The target is a DUF985 domain-containing protein from Chaetothyriales: MAPSADSIIATLNLTAHPEGGYFRETFRDDSSSPQQSRPASTLIYYLLRSTQFSALHRLDATEVWHFYAGTAALEVVELPVDGDGRVGPKVTRLGMRLEEGERPQCVVGKGTWFGARLAREGGGGEGEGERWALVGCTVAPGFLFEKFEMGSRERLLAEWPGCEDVVRELTRDG

The starting design is a 74-residue minibinder: MTEEEKKEKFIEFLEDMLENDSDMDPEDLVYEIYKFIEKNGIKLGMDAWYRELAKGFLTSKEILEKLIKIVKSQ

Predicted complex (target, then binder):
Amino acid sequence: MAPSADSIIATLNLTAHPEGGYFRETFRDDSSSPQQSRPASTLIYYLLRSTQFSALHRLDATEVWHFYAGTAALEVVELPVDGDGRVGPKVTRLGMRLEEGERPQCVVGKGTWFGARLAREGGGGEGEGERWALVGCTVAPGFLFEKFEMGSRERLLAEWPGCEDVVRELTRDG
Amino acid sequence: MTEEEKKEKFIEFLEDMLENDSDMDPEDLVYEIYKFIEKNGIKLGMDAWYRELAKGFLTSKEILEKLIKIVKSQ
């Protein structure tokens, strides 16, 4: 029997993240470098449930998403980094159904606008209970909140006209 | 605004939320704080606050109380 999202939140001691979803930082590599105060890497648990999405955001560091478990896969949605914004989004299906093209890892390069949503199972969820997915997110060099930026709907629509649907879906302003 | 004026405005915002909205859903609360921070160019105490939030399992009241304490200590 799959656990509920609430039981995962309680068991892993997760709390709300500004981008959406629930998280807890489990590792911060505070290397003692005389030239560097920033951690070498950070790692969180991140839980997304069906009432939530990871709003489009960007960092000054690479972020890797690792699928752990879920009643659904995740779609990691990246706005393209090259061209004039007329190309549609890059979508990675994060999950363990390898034969269906899912991959349990997704690497998002620094400076890339990206977000996430639960993938719809075969055209929709009909099962009991809330849909959810649990992942790990590694950031290297380590996450700094001052470098975290959530996207404005207006700005992103202007700069990525080829991604209108995902920009409207994965922004919270407005 | 000067940095001191930003600090005062942020404390006022947080104390108002603590008084009036401390039972808000934590997801909505942290988003409202982020919006305020971005709109007003607040940098004060940001990494320290994130470090407390990232320890997990906080109620909305606890989030506000910890952030107020951090901001006042800066």

The site combines nonpolar target residues, including Pro18, Phe23, Phe143, Phe145, Phe148 and Met150, with polar ones such as Asn13, Glu25, Arg28 and Gln52. The binder meets it with helix 2, helix 3 and the following loop. All structures and binding changes here come from computational prediction, with nothing measured in the lab. Each mutant carries substitutions in the template, the best binder design so far.

## Position 54

Does p.Ala54Val cost us anything in binding? Yes, a large loss is predicted.

In helix 3, Ala54 rests against target Phe23 and shares a backbone hydrogen bond with target Glu25. Valine keeps both and adds packing against Glu25, so the contacts do not explain the loss. Its branched side chain may suit this helical position poorly. Alanine stays.

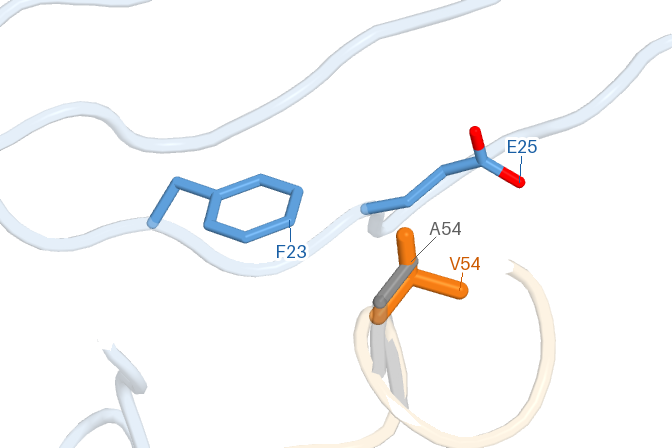
The p.Ala54Val substitution, with the old side chain gray, the new one orange, and target Phe23 and Glu25 blue. Throughout, dashed lines are the polar contacts of just the one model drawn; a bond that most other predictions lack is treated as absent in the text.

## Position 25

Does the p.Asp25Glu mutant hold the target more tightly? Seemingly not; its predicted grip stays similar.

Loop residue Asp25 only grazes target Tyr22, and the longer glutamate finds no lasting partner. Little appears to depend on that contact, and the template is unchanged.

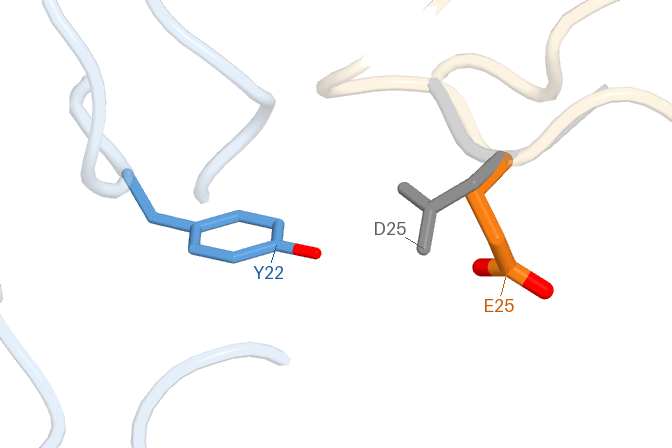
The p.Asp25Glu substitution with target Tyr22.

## Positions 50 and 57

What do p.Tyr50Leu and p.Phe57Lys do to affinity? They lower predicted affinity sharply.

Tyr50 in helix 3 lies against target Phe23, Phe143 and Phe145. Leucine reaches the same rings, though perhaps less snugly than an aromatic side chain. In the loop, Lys57 meets target Ile9 and gives up the packing and backbone hydrogen bond that Phe57 makes with target Asn13. Either substitution could be responsible, and neither is kept.

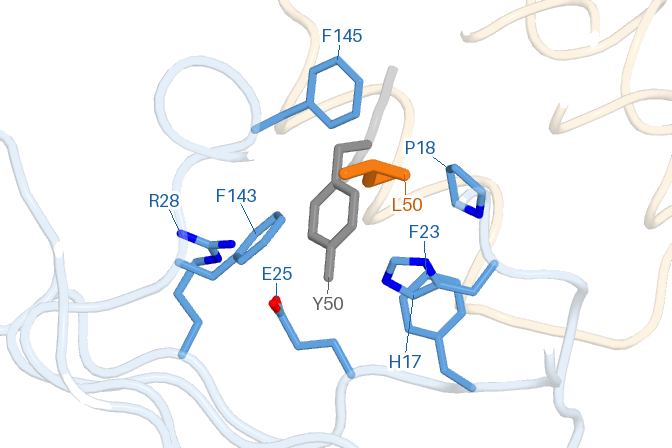
The p.Tyr50Leu substitution with target residues including Phe23, Phe143 and Phe145.

## Positions 28 and 34

What is the likely effect of p.Asp28Glu with p.Tyr34Arg? A loss in binding is predicted.

Both sit in helix 2. Glu28 loses only a faint contact with target Arg172. Arg34 still touches target Pro18 and Met150, but its hydrogen bond moves from the Met150 backbone to that of Pro18. It also loses target Phe145 and Phe148 and brings positive charge near Arg172. Lost aromatic packing and repulsion plausibly outweigh new contacts elsewhere. The template stands.

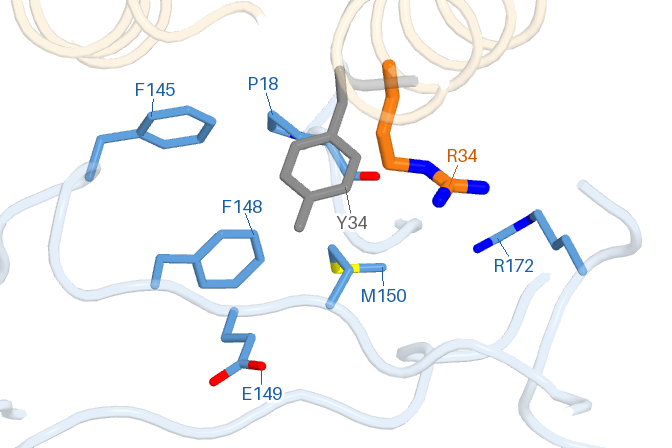
The p.Tyr34Arg substitution with target Pro18, Phe145, Phe148, Met150 and Arg172.

## Position 50

Would the p.Tyr50Asn mutant bind less well than the template? Yes, less well, by prediction.

Small, polar asparagine keeps contact with target Phe145 but not Phe23 or Phe143. Binder Arg51 and Leu53 also lose their packing against target Arg28 and Thr15, respectively. This single substitution suggests that the phenylalanine cluster prefers a large ring, and Tyr50 remains.

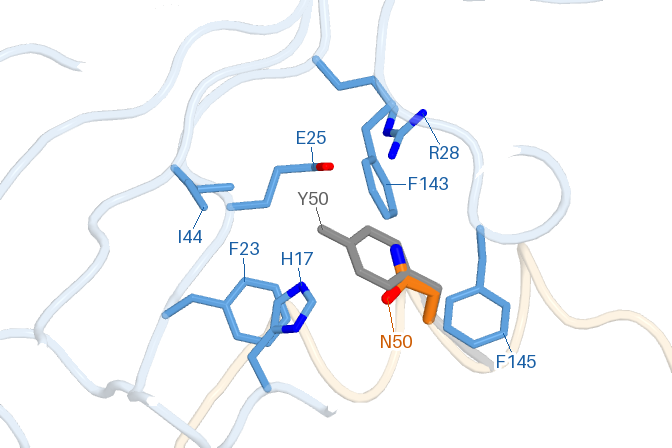
The p.Tyr50Asn substitution with target His17, Phe23, Phe143 and Phe145.

## Positions 43 and 51

Do p.Lys43Leu and p.Arg51His make a better or a worse binder? Neither; modelled binding stays comparable.

Loop residue Lys43 has no stable partner, and leucine merely brushes target Glu146. In helix 3, Arg51 lies against target Arg28 despite their like charges, whereas histidine only skims target Glu25 and Arg28. Reduced repulsion may offset reduced packing. Neither substitution is carried forward.

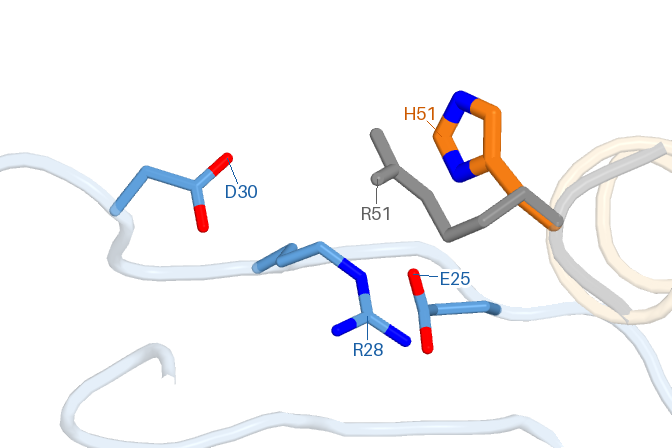
The p.Arg51His substitution with target Glu25, Arg28 and Asp30.

## Position 55

Does p.Lys55Ser cost us anything in binding? No, it is predicted to gain binding.

At the end of helix 3, both lysine and serine make only glancing contact with target Asn13 and Arg24. Nearby, binder Phe57 gains a further backbone hydrogen bond to Asn13. A small, neutral residue may let the loop settle or ease repulsion from Arg24. This mutant becomes the template.

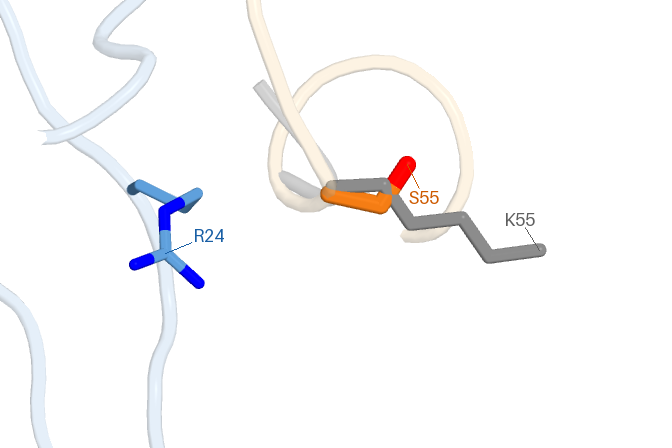
The p.Lys55Ser substitution with target Arg24.

## Positions 34 and 47

Does the mutant with p.Tyr34Ala and p.Asp47Phe hold on more tightly? Seemingly not; its predicted grip loosens greatly.

Alanine removes the side chain that meets target Phe148 and Met150 and hydrogen-bonds to the Met150 backbone. In helix 3, phenylalanine adds bulk where Asp47 hardly reaches target Phe145. No reliable binding arrangement emerges, so the new contacts are unknown and the blame cannot be divided. Both are dropped.

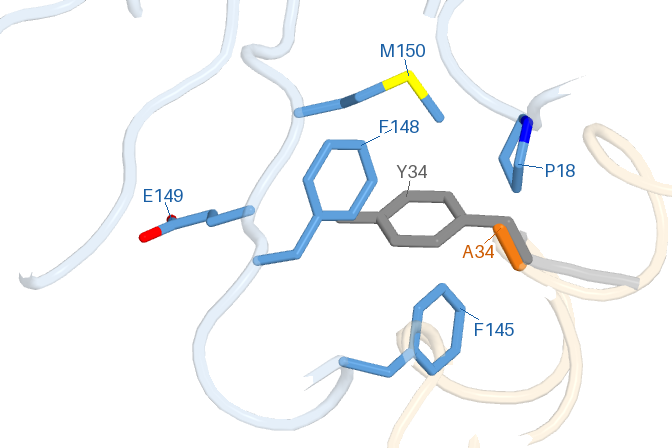
The p.Tyr34Ala substitution, laid onto the earlier design's pose, with target Pro18, Phe145, Phe148 and Met150.

## Positions 53 and 56

What do p.Leu53Ile and p.Gly56Tyr do to affinity? Computed affinity falls steeply.

Leu53 in helix 3 sits against target Thr15 and Phe23, while isoleucine retains just a trace of the Thr15 contact. Tyr56, like the loop glycine it replaces, scarcely engages the target, and binder Phe57 loses its backbone hydrogen bonds to target Asn13. Altered branching or lost glycine flexibility could displace this segment. The template is retained.

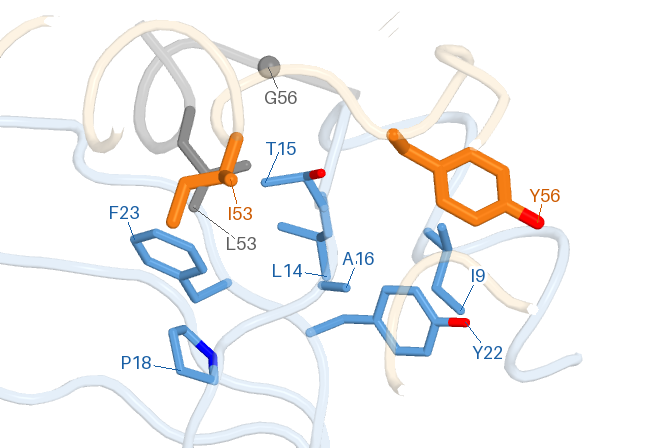
The p.Leu53Ile and p.Gly56Tyr substitutions with target residues including Thr15, Pro18 and Phe23.

## Position 27

What is the likely effect of p.Glu27Arg? A large loss in binding is expected.

Glu27 in helix 2 contacts target Ala16, Tyr22 and Gln52, hydrogen-bonding to the last. The mutant cannot be placed on the target with confidence. A longer, positive side chain probably fits badly here, with target Arg49 nearby. Glutamate stays.

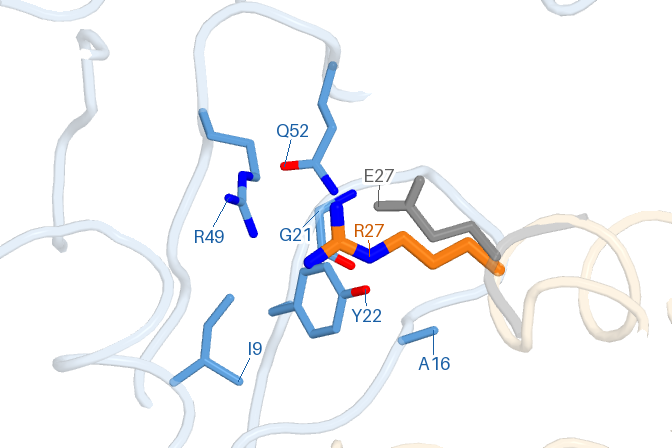
The p.Glu27Arg substitution, laid onto the earlier design's pose, with target Ala16, Tyr22, Arg49 and Gln52.

## Positions 26 and 52

Would the mutant with p.Pro26Gln and p.Glu52Asp bind less well than the template? No, it is predicted to bind better.

Pro26 in helix 2 only brushes target Ala16, whereas glutamine packs against it and hydrogen-bonds to its backbone. Binder Glu27 gains a salt bridge with target Arg49, and binder Tyr50 a hydrogen bond to target His17, although some contact with target Asn13 and Thr15 goes. Position 52 in helix 3 has no lasting contact either way, making Gln26 the likelier, though unproven, contributor. Both enter the template.

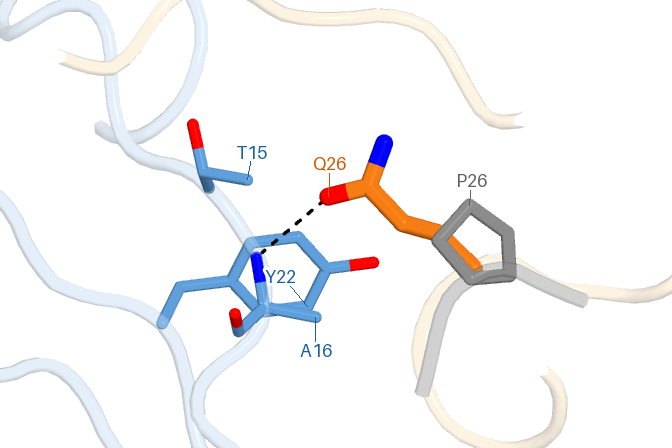
The p.Pro26Gln substitution with target Thr15, Ala16 and Tyr22.

## Positions 22 and 57

Do p.Ser22Pro and p.Phe57Lys make a better or a worse binder? A better one, as modelled.

Loop position 22 has no steady partner before or after. This time Lys57 preserves phenylalanine's backbone hydrogen bonding with target Asn13 and Thr15, which needs no ring. Binder Val30 gains contact with target His17, while binder Glu27 loses a hydrogen bond to target Tyr22. These contacts do not clearly explain the gain, though proline might stiffen its loop. Both substitutions are carried forward.

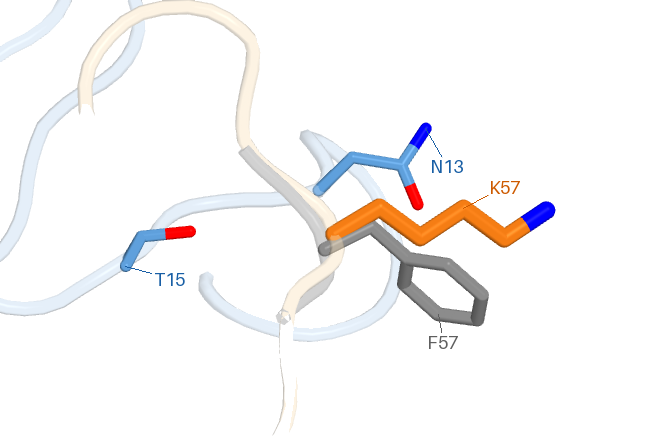
The p.Phe57Lys substitution with target Asn13 and Thr15.

## Positions 26 and 51

Do p.Gln26Glu and p.Arg51Lys cost us anything in binding? Yes, predicted binding drops heavily.

Glutamate lacks glutamine's amide donor and loses the hydrogen bond to target Ala16, while Lys51 leaves target Arg28. The salt bridge from binder Glu27 to target Arg49 also disappears. Since histidine at 51 appears tolerated, suspicion leans toward Glu26, though it is not tested alone. Neither is adopted.

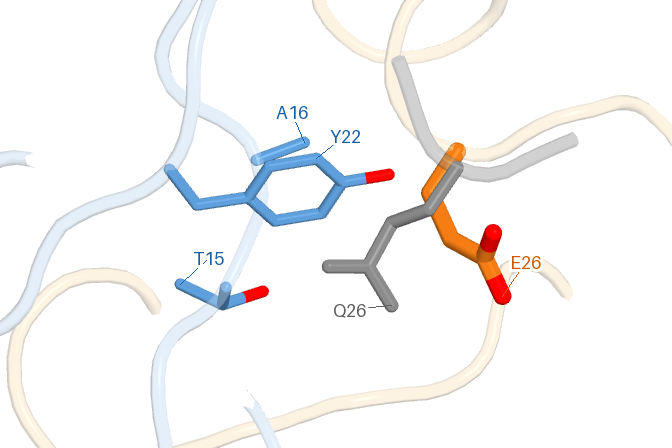
The p.Gln26Glu substitution with target Thr15, Ala16 and Tyr22.

## Positions 26 and 31

Does the mutant with p.Gln26Lys and p.Tyr31Glu hold on more tightly? Seemingly not; its computed grip is far looser.

Lysine replaces the amide that bonds to target Ala16, and glutamate replaces a helix 2 ring lying against target Met150 and Arg172. Either could hurt, but there is no trustworthy model of the complex to show how. The template stands.

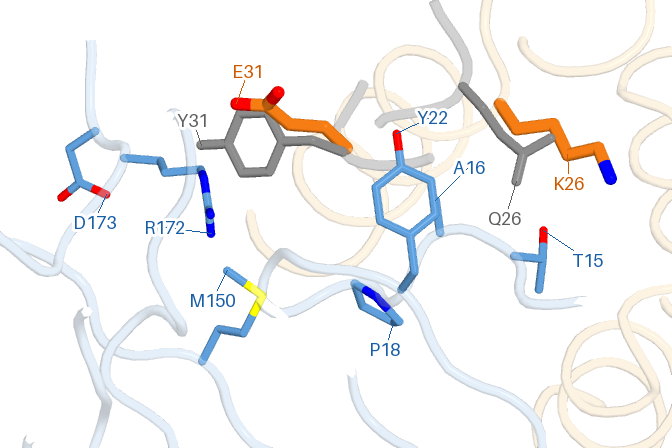
The p.Gln26Lys and p.Tyr31Glu substitutions with target residues including Ala16, Met150 and Arg172.

## Positions 26 and 53

What do p.Gln26Leu and p.Leu53Lys do to affinity? They greatly lower predicted affinity.

Leu26 still touches target Ala16, but its side chain cannot hydrogen-bond. Lys53 trades leucine's packing against target Pro18 and Phe23 for a backbone hydrogen bond to target Asn13. The salt bridge to target Arg49 and hydrogen bond to target His17 vanish too. Both the missing amide and a charge at a nonpolar patch may contribute, and neither substitution is kept.

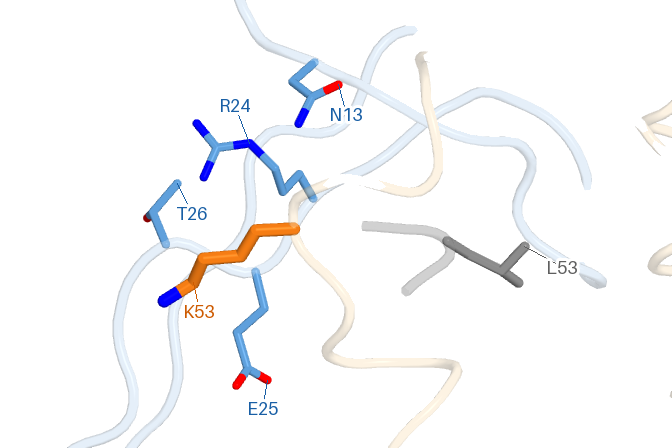
The p.Leu53Lys substitution, with the old binder laid onto the new pose, and target Asn13, Arg24, Glu25 and Thr26.

## What the target wants

The best design carries p.Ser22Pro, p.Pro26Gln, p.Glu52Asp, p.Lys55Ser and p.Phe57Lys. Its interface is confidently modelled, and it is predicted to bind far better than the start: MTEEEKKEKFIEFLEDMLENDPDMDQEDLVYEIYKFIEKNGIKLGMDAWYRDLASGKLTSKEILEKLIKIVKSQ

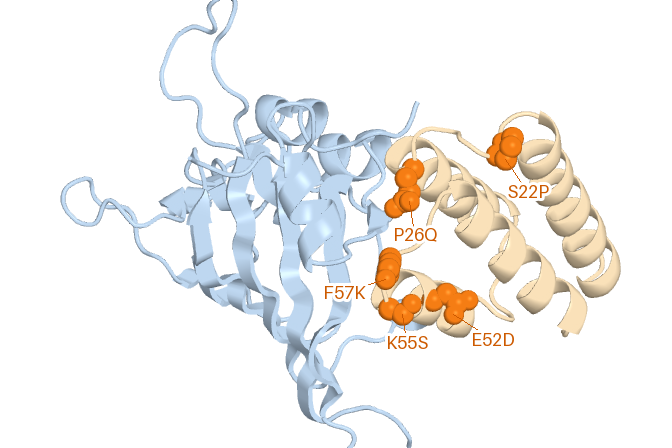
The final complex, with the target pale blue, the binder pale orange and side chains that differ from the start as orange spheres.

The predictions favor an aromatic core: binder Tyr34 against target Pro18, Phe145, Phe148 and Met150, and binder Tyr50 against target His17, Phe23, Phe143 and Phe145. Around it, they favor binder Leu53 and a small Ala54 beside target Phe23, and binder Tyr31 beside target Met150.

At the polar edges, they favor an amide at binder position 26 for the target's Ala16 backbone, an acid at 27 for target Arg49 and Gln52, and a small, neutral serine at 55. Position 57 accepts phenylalanine or lysine, apparently provided its backbone still meets target Asn13.

The predictions argue against valine at 54, asparagine at 50 and arginine at 27. Less directly, the paired substitutions caution against replacing the interface tyrosines, Gln26, Leu53 or Gly56.